# A helical minibinder for a coral DNA repair methyltransferase

The target is methylated-DNA--protein-cysteine methyltransferase from Malacalcyonacea, possibly a single domain of the full protein. The binding site lies where a loop near its N-terminus meets a helix near its C-terminus.

Target sequence: MEEVHIVDSPLGHIRITYNNKGIKGVKFTKDPDKTSSVNNPNNENLQLAVKWFEAYFRDPNETKSMKFPTLDMEAHNGKAFMCKVWNVLKDRIGPGQTISYGELAKLCGSPKAARAVGQAMKTNPFTIFVPCHRVINASGEMGNYSSGVDKKQWLLKHEGEDFSTPTK

Starting binder, 71 residues: GLMRMAAAVYEEFKNAPASTLEVEIVATRYFIRFNKKMLAAGEGDRRRVKQKIRLGKVALKTLQRLLKAVQ

This is the structural model for those sequences.
């Protein structure tokens, strides 16, 4: 059984999909239906997720010592390489760090798979929890983001990395 | 102070495109709401929370003026 909770954030509304196994999905949403939002106080992973986002947007460094919610990776079974990429990124690349697509591919044990890593970033079901905003081009340029380049820039700046380019 | 906040926001965002300003406006509004909730709940240092609200409102006005000038 799957439920949805909508939370506010500095980047707009975040839709958290959860079940009895953990968090199934997290994404920014433009059209939140708050009337169908369910904040189940007895779902430990939802409560961990809500507290984690509150801390993250207050100061990302607070999240480094926090208990992390269980992510329901089985909901995405059949994407074995993508789940590996998501887990490696989540576990190894923290706030204030960035990694290139090629470097992440190497870290996942598939050094020639940078394009497949890019596809994993486009299909990331756990916005911010799996920090695809921290994956940048080998050139050092910020690159694209599924939720928009301005949100990626904001998240990176919030974490201490400034990718602003002077307009001229 | 309030004048320092306005100047800092102006200097950081004076050359930003409209889309960047729009994201920053949404974020600034969120933090104003967050601090108003803290104040109502009696959480945090009351004087500091009130000051954060005042600074946020100044930042918001500055961002809105920059957005209008770009559009």
């Amino acid at each position: 059984m799957e439920e949805v909770h909508i939370v506010d954030s500095p980047l707009g509304h975040i839709r958290i999909t959860y079940n009895n196994k953990g968090i199934k999905g997290v994404k920014f949403t433009k059209d939140p239906d708050k009337t169908s939002s369910v904040n189940n106080p007895n779902n430990e992973n939802l409560q961990l997720a809500v507290k984690w986002f509150e801390a993250y947007f207050r100061d990302p460094n607070e999240t480094k010592s926090m208990k992390f919610p269980t992510l329901d990776m089985e909901a995405h079974n059949g994407k074995a390489f993508m789940c590996k990429v998501w887990n490696v990124l989540k576990d190894r690349i923290g706030p204030g760090q960035t990694i290139s697509y090629g470097e992440l591919a190497k870290l996942c044990g598939s050094p020639k798979a940078a394009r497949a890593v890019g596809q994993a970033m486009k299909t990331n079901p756990f916005t911010i929890f799996v920090p695809c905003h921290r994956v940048i081009n080998a050139s050092g340029e910020m690159g694209n983001y599924s939720s928009g380049v301005d949100k990626k820039q904001w998240l990176l700046k919030h974490e201490g990395e400034d990718f602003s380019t002077p307009t001229k | 102070g309030l004048m320092r906040m306005a100047a800092a926001v102006y200097e950081e965002f004076k050359n930003a495109p409209a889309s960047t300003l729009e994201v920053e406006i949404v974020a600034t509004r969120y933090f104003i709401r967050f601090n108003k909730k803290m104040l109502a709940a009696g959480e945090g240092d009351r004087r500091r929370v009130k000051q954060k609200i005042r600074l946020g409102k100044v930042a918001l006005k500055t961002l809105q003026r920059l957005l209008k000038a770009v559009q």

All structures and binding effects described here are computed predictions, not measurements.

The binder's second helix makes most of the starting contacts. Its S19, T20 and E24 form hydrogen bonds, the first two to target D150 and the third to target W154. Binder V23, A27, Y30 and F31 pack against a surface made of target D8, S9, P10 and W154. From the first helix, binder E12 forms a salt bridge with target K157. Each round tests one binder mutation on the best design so far.

## The target's P10 loop and the binder's first helix

Round 1 tests V26→Q, and the variant is predicted to be a stronger binder than the starting design. Valine only grazes target P10, L11 and G12. The longer glutamine packs on L11 and hydrogen-bonds to the backbone of P10 and L11, so it probably helps by reaching a loop that valine is too short to engage. The mutation is carried forward.

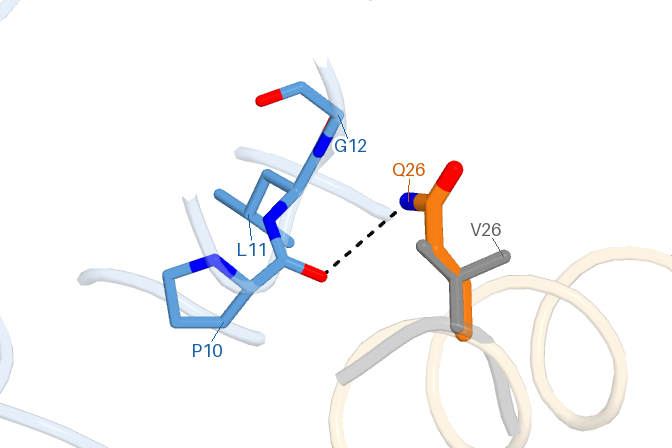
V26→Q beside target P10, L11 and G12, with the old side chain gray, the new one orange and target residues blue. Here and below, any dashes link polar atoms that lie close in one sampled model; the text counts only contacts that most of the models share.

In round 2, the M3→Y variant is modelled to engage the target about as strongly as the best design so far. Neither side chain makes a lasting target contact from this spot in the first helix, and methionine stays.

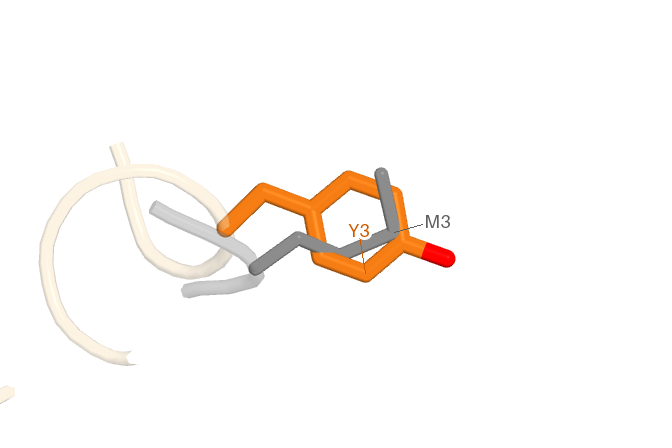
M3→Y, with no target residue near enough to draw.

Round 3 brings F31→H, and the bottom line is poorer predicted binding. Phenylalanine packs on both target P10 and W154, whereas histidine retains only P10. The smaller, more polar ring appears less able to span these two nonpolar side chains, and it is not kept.

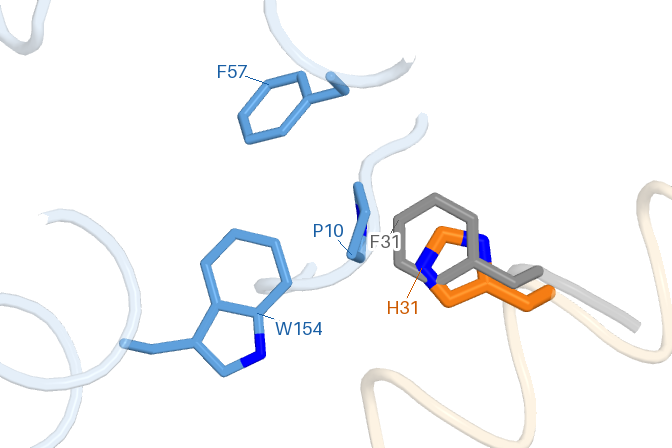
F31→H with target P10, F57 and W154.

With R4→K in round 4, predicted affinity is essentially neither gained nor lost. The swap preserves a positive charge in the first helix, where neither residue steadily touches the target. Arginine remains.

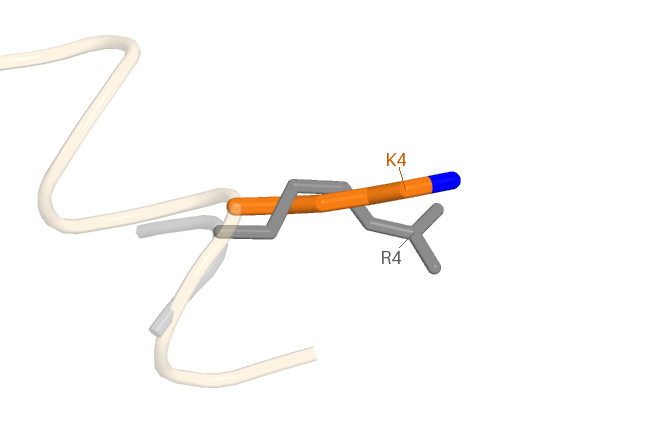
R4→K, with no target residues in drawing range.

## Around the rim

Round 5's binder carries A16→G and roughly matches the best design so far in predicted binding. This loop alanine just brushes target T167, and glycine loses that contact. The salt bridge between binder R33 and target D8 also disappears from the model, at no evident cost. The mutation is not adopted.

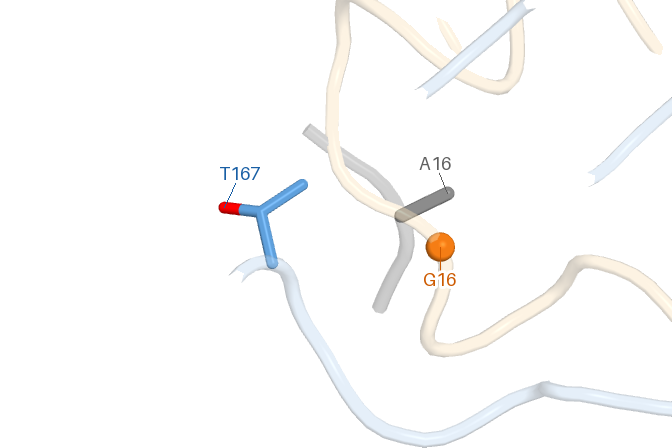
A16→G near target T167.

The R47→K variant of round 6, set against the best design so far, is predicted to be an about equivalent binder. Neither side chain holds a target contact from this position in the third helix, so arginine is left in place.

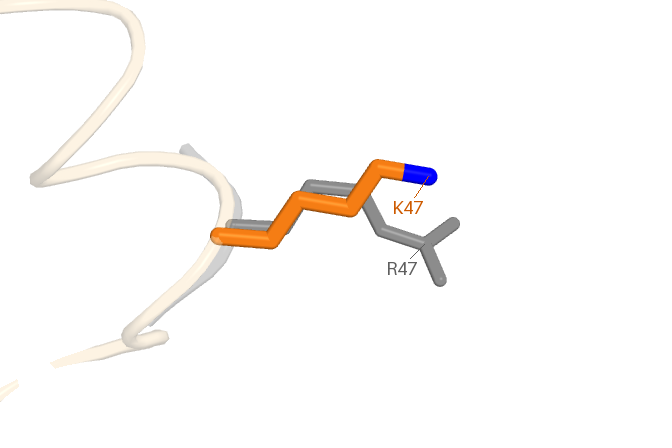
R47→K, with no target residue close enough to appear.

In round 7, the R33→M variant is computed to engage the target less strongly than the best design so far, and it is dropped. Arginine pairs with the negative charge of target D8, while neutral methionine finds no steady partner. Losing the charge is a plausible cause, though the same salt bridge vanishes harmlessly in round 5, so that contact alone may not explain the result.

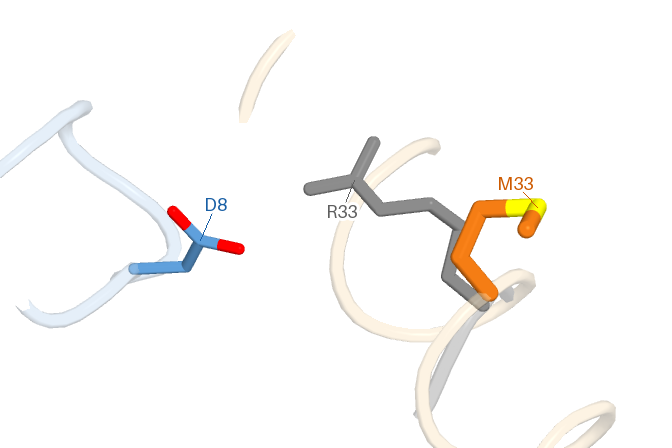
R33→M beside target D8.

## The middle of the second helix

Round 8 tries Y30→H, and the verdict is far poorer predicted binding. Tyrosine lies across target D8, S9 and P10, but the histidine variant cannot be placed on the target reliably. The larger ring may be needed to cover this stretch, and tyrosine stays.

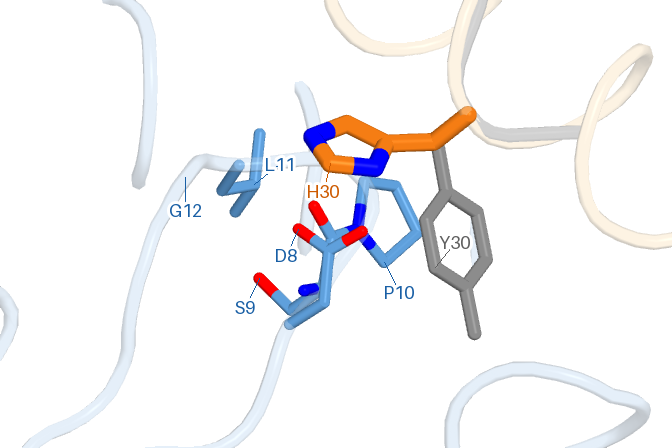
Y30→H laid onto the earlier design's pose, with target D8, S9, P10, L11 and G12.

As a result of V23→S in round 9, much predicted affinity is lost. In the best design so far, valine packs against target D150 and W154. Serine gives no dependable binding arrangement and is discarded. Being smaller and polar, it probably cannot replace valine's nonpolar contact with the tryptophan ring.

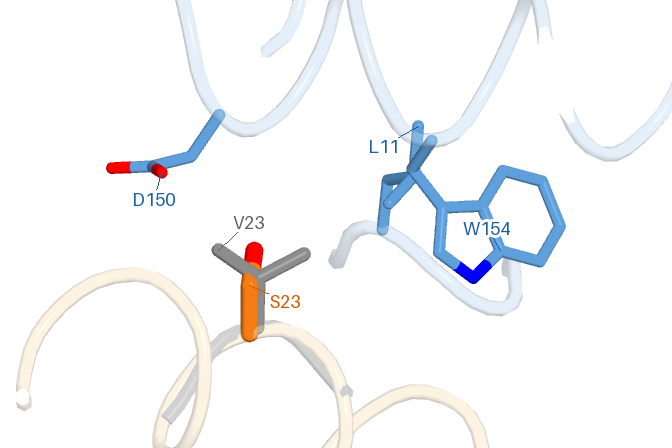
V23→S overlaid on the earlier design's pose, with target L11, D150 and W154.

The round 10 binder carries A27→Y and falls far short of the best design so far in predicted binding. Alanine nestles against target P10 and W154, close enough for its backbone to hydrogen-bond to that of P10. With tyrosine, the modelled placement becomes uncertain. A bulky ring likely does not fit such a close approach, and alanine is retained.

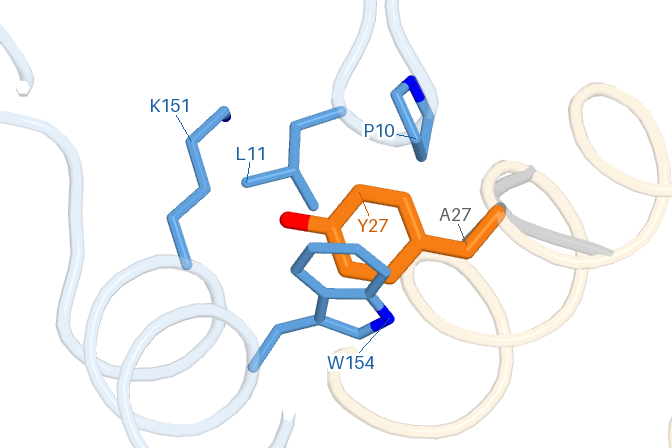
A27→Y set onto the earlier design's pose, with target P10, L11, K151 and W154.

## Opposite target K157

Round 11's E12→Q variant is predicted to be about as good a binder as the best design so far. Glutamate forms a salt bridge with target K157, while the similarly shaped but neutral glutamine makes only faint contact. The charge seems dispensable, although glutamate stays in the design.

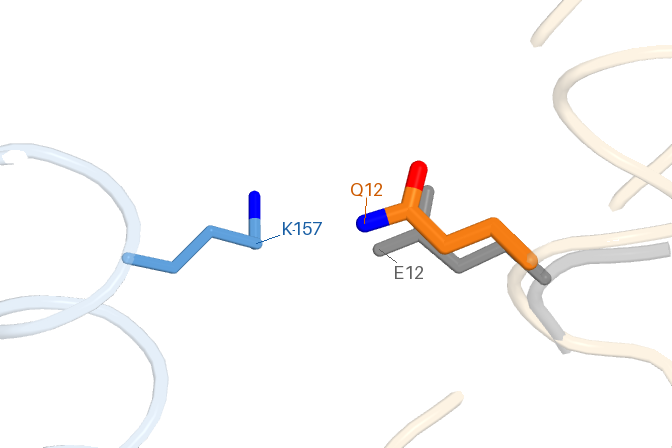
E12→Q facing target K157.

In round 12, the E12→I variant is expected to engage the target less strongly than the best design so far, and it is set aside. Isoleucine loses steady contact with the target altogether. Since glutamine is tolerated, the likely problem is a shorter, branched, nonpolar side chain opposite a lysine, more than the missing salt bridge.

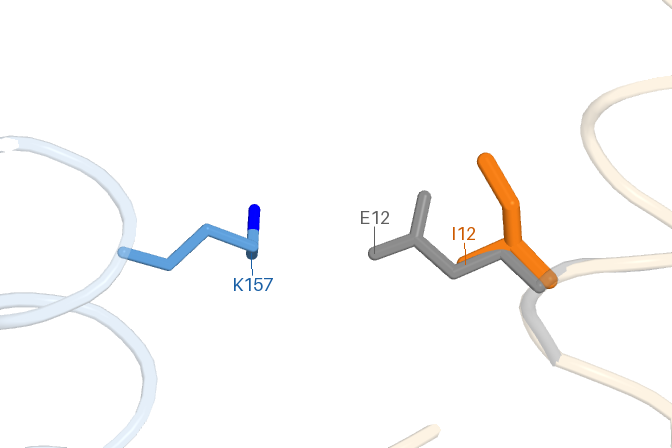
E12→I facing target K157.

## Around target P10 and W154

Round 13 makes F31→V, and the upshot is poorer predicted binding. Valine gives up phenylalanine's packing on target P10 and W154 and makes no stable contact in exchange. Nonpolar character apparently does not suffice without the reach of a ring, so valine is not kept.

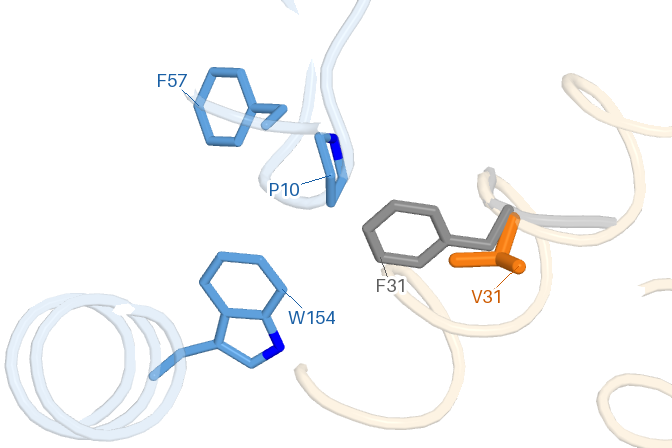
F31→V with target P10, F57 and W154.

With A27→R in round 14, predicted affinity drops sharply. The arginine variant has no trustworthy modelled position on the target, leaving no contacts to compare with alanine's close fit on target P10 and W154. Arginine and tyrosine differ in chemistry but are both large, which points to crowding. Alanine stays.

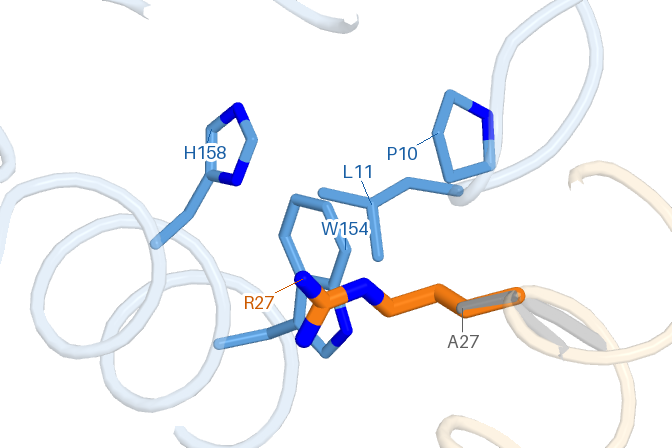
A27→R laid onto the earlier design's pose, with target P10, L11, W154 and H158.

Round 15's binder carries F31→Y and outperforms the best design so far in predicted binding. Tyrosine preserves the packing on target P10 and W154, adds packing on K168, and hydrogen-bonds to the backbone of F57, presumably through its hydroxyl. In the third helix, binder K52 now packs on target K168 and binder L55 on target P166. The gain may reflect both the new hydrogen bond and this wider footprint. The mutation is carried forward.

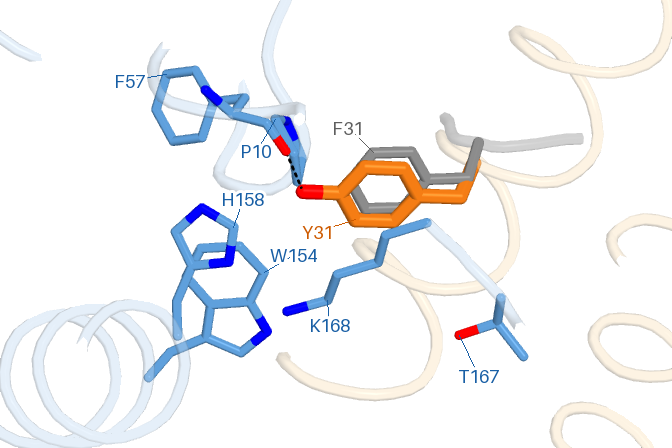
F31→Y among target P10, F57, W154, H158, T167 and K168.

The Q26→K variant in round 16 is predicted to be a binder roughly equivalent to the best design so far. Lysine still packs on target L11 but lacks glutamine's hydrogen bonds to the P10 and L11 backbone. This suggests that reaching L11 matters more than those bonds do. Glutamine is retained.

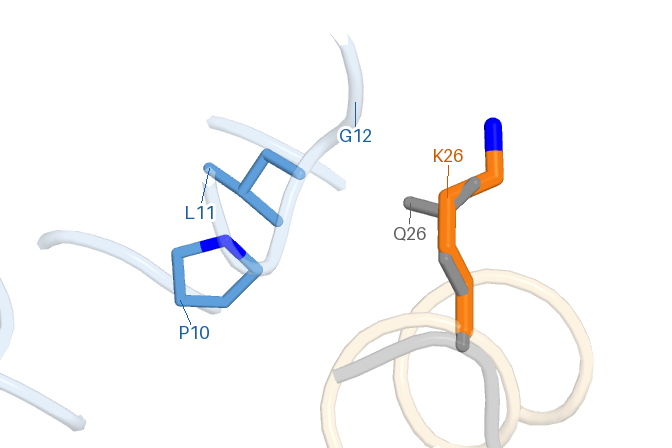
Q26→K beside target P10, L11 and G12.

## The complete interface

The best design overall carries V26→Q/F31→Y and is predicted to bind far better than the starting design.

Final binder: GLMRMAAAVYEEFKNAPASTLEVEIQATRYYIRFNKKMLAAGEGDRRRVKQKIRLGKVALKTLQRLLKAVQ

Its interface is modelled with confidence. Along with the second helix's packing, it includes binder M5 against target P166 and T167, a salt bridge from binder E24 to target K157, and a hydrogen bond from binder K52 to the backbone of target K168.

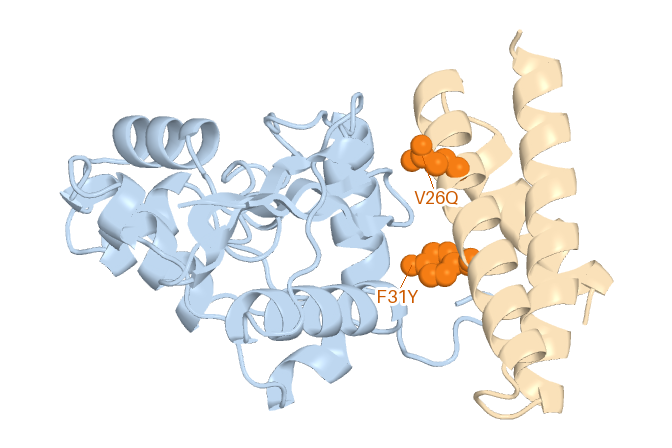
The whole final complex, with the target pale blue, the binder pale orange and side chains that differ from the start as orange spheres.

## What the target wants from a binder

The predictions favor a helix fitted closely against target P10 and W154, with binder positions 23, 27, 30 and 31 carrying the interface. They prefer nonpolar valine at 23, small alanine at 27 and tyrosine at 30. At 31 they favor tyrosine, whose ring spans P10 and W154 while also reaching the target's F57 backbone. Position 26 suits a long side chain that packs on target L11, either glutamine or lysine.

At the rim, the models prefer polar glutamate or glutamine at binder position 12 and arginine at 33. Binder S19, T20 and E24 supply hydrogen bonds but are untested, while positions 3, 4, 16 and 47 tolerate the one swap tried at each.

The predictions argue most strongly against bulk at 27, serine at 23 and histidine at 30. They also disfavor smaller side chains at 31, and the nonpolar replacements tried at 12 and 33, which face charged target residues.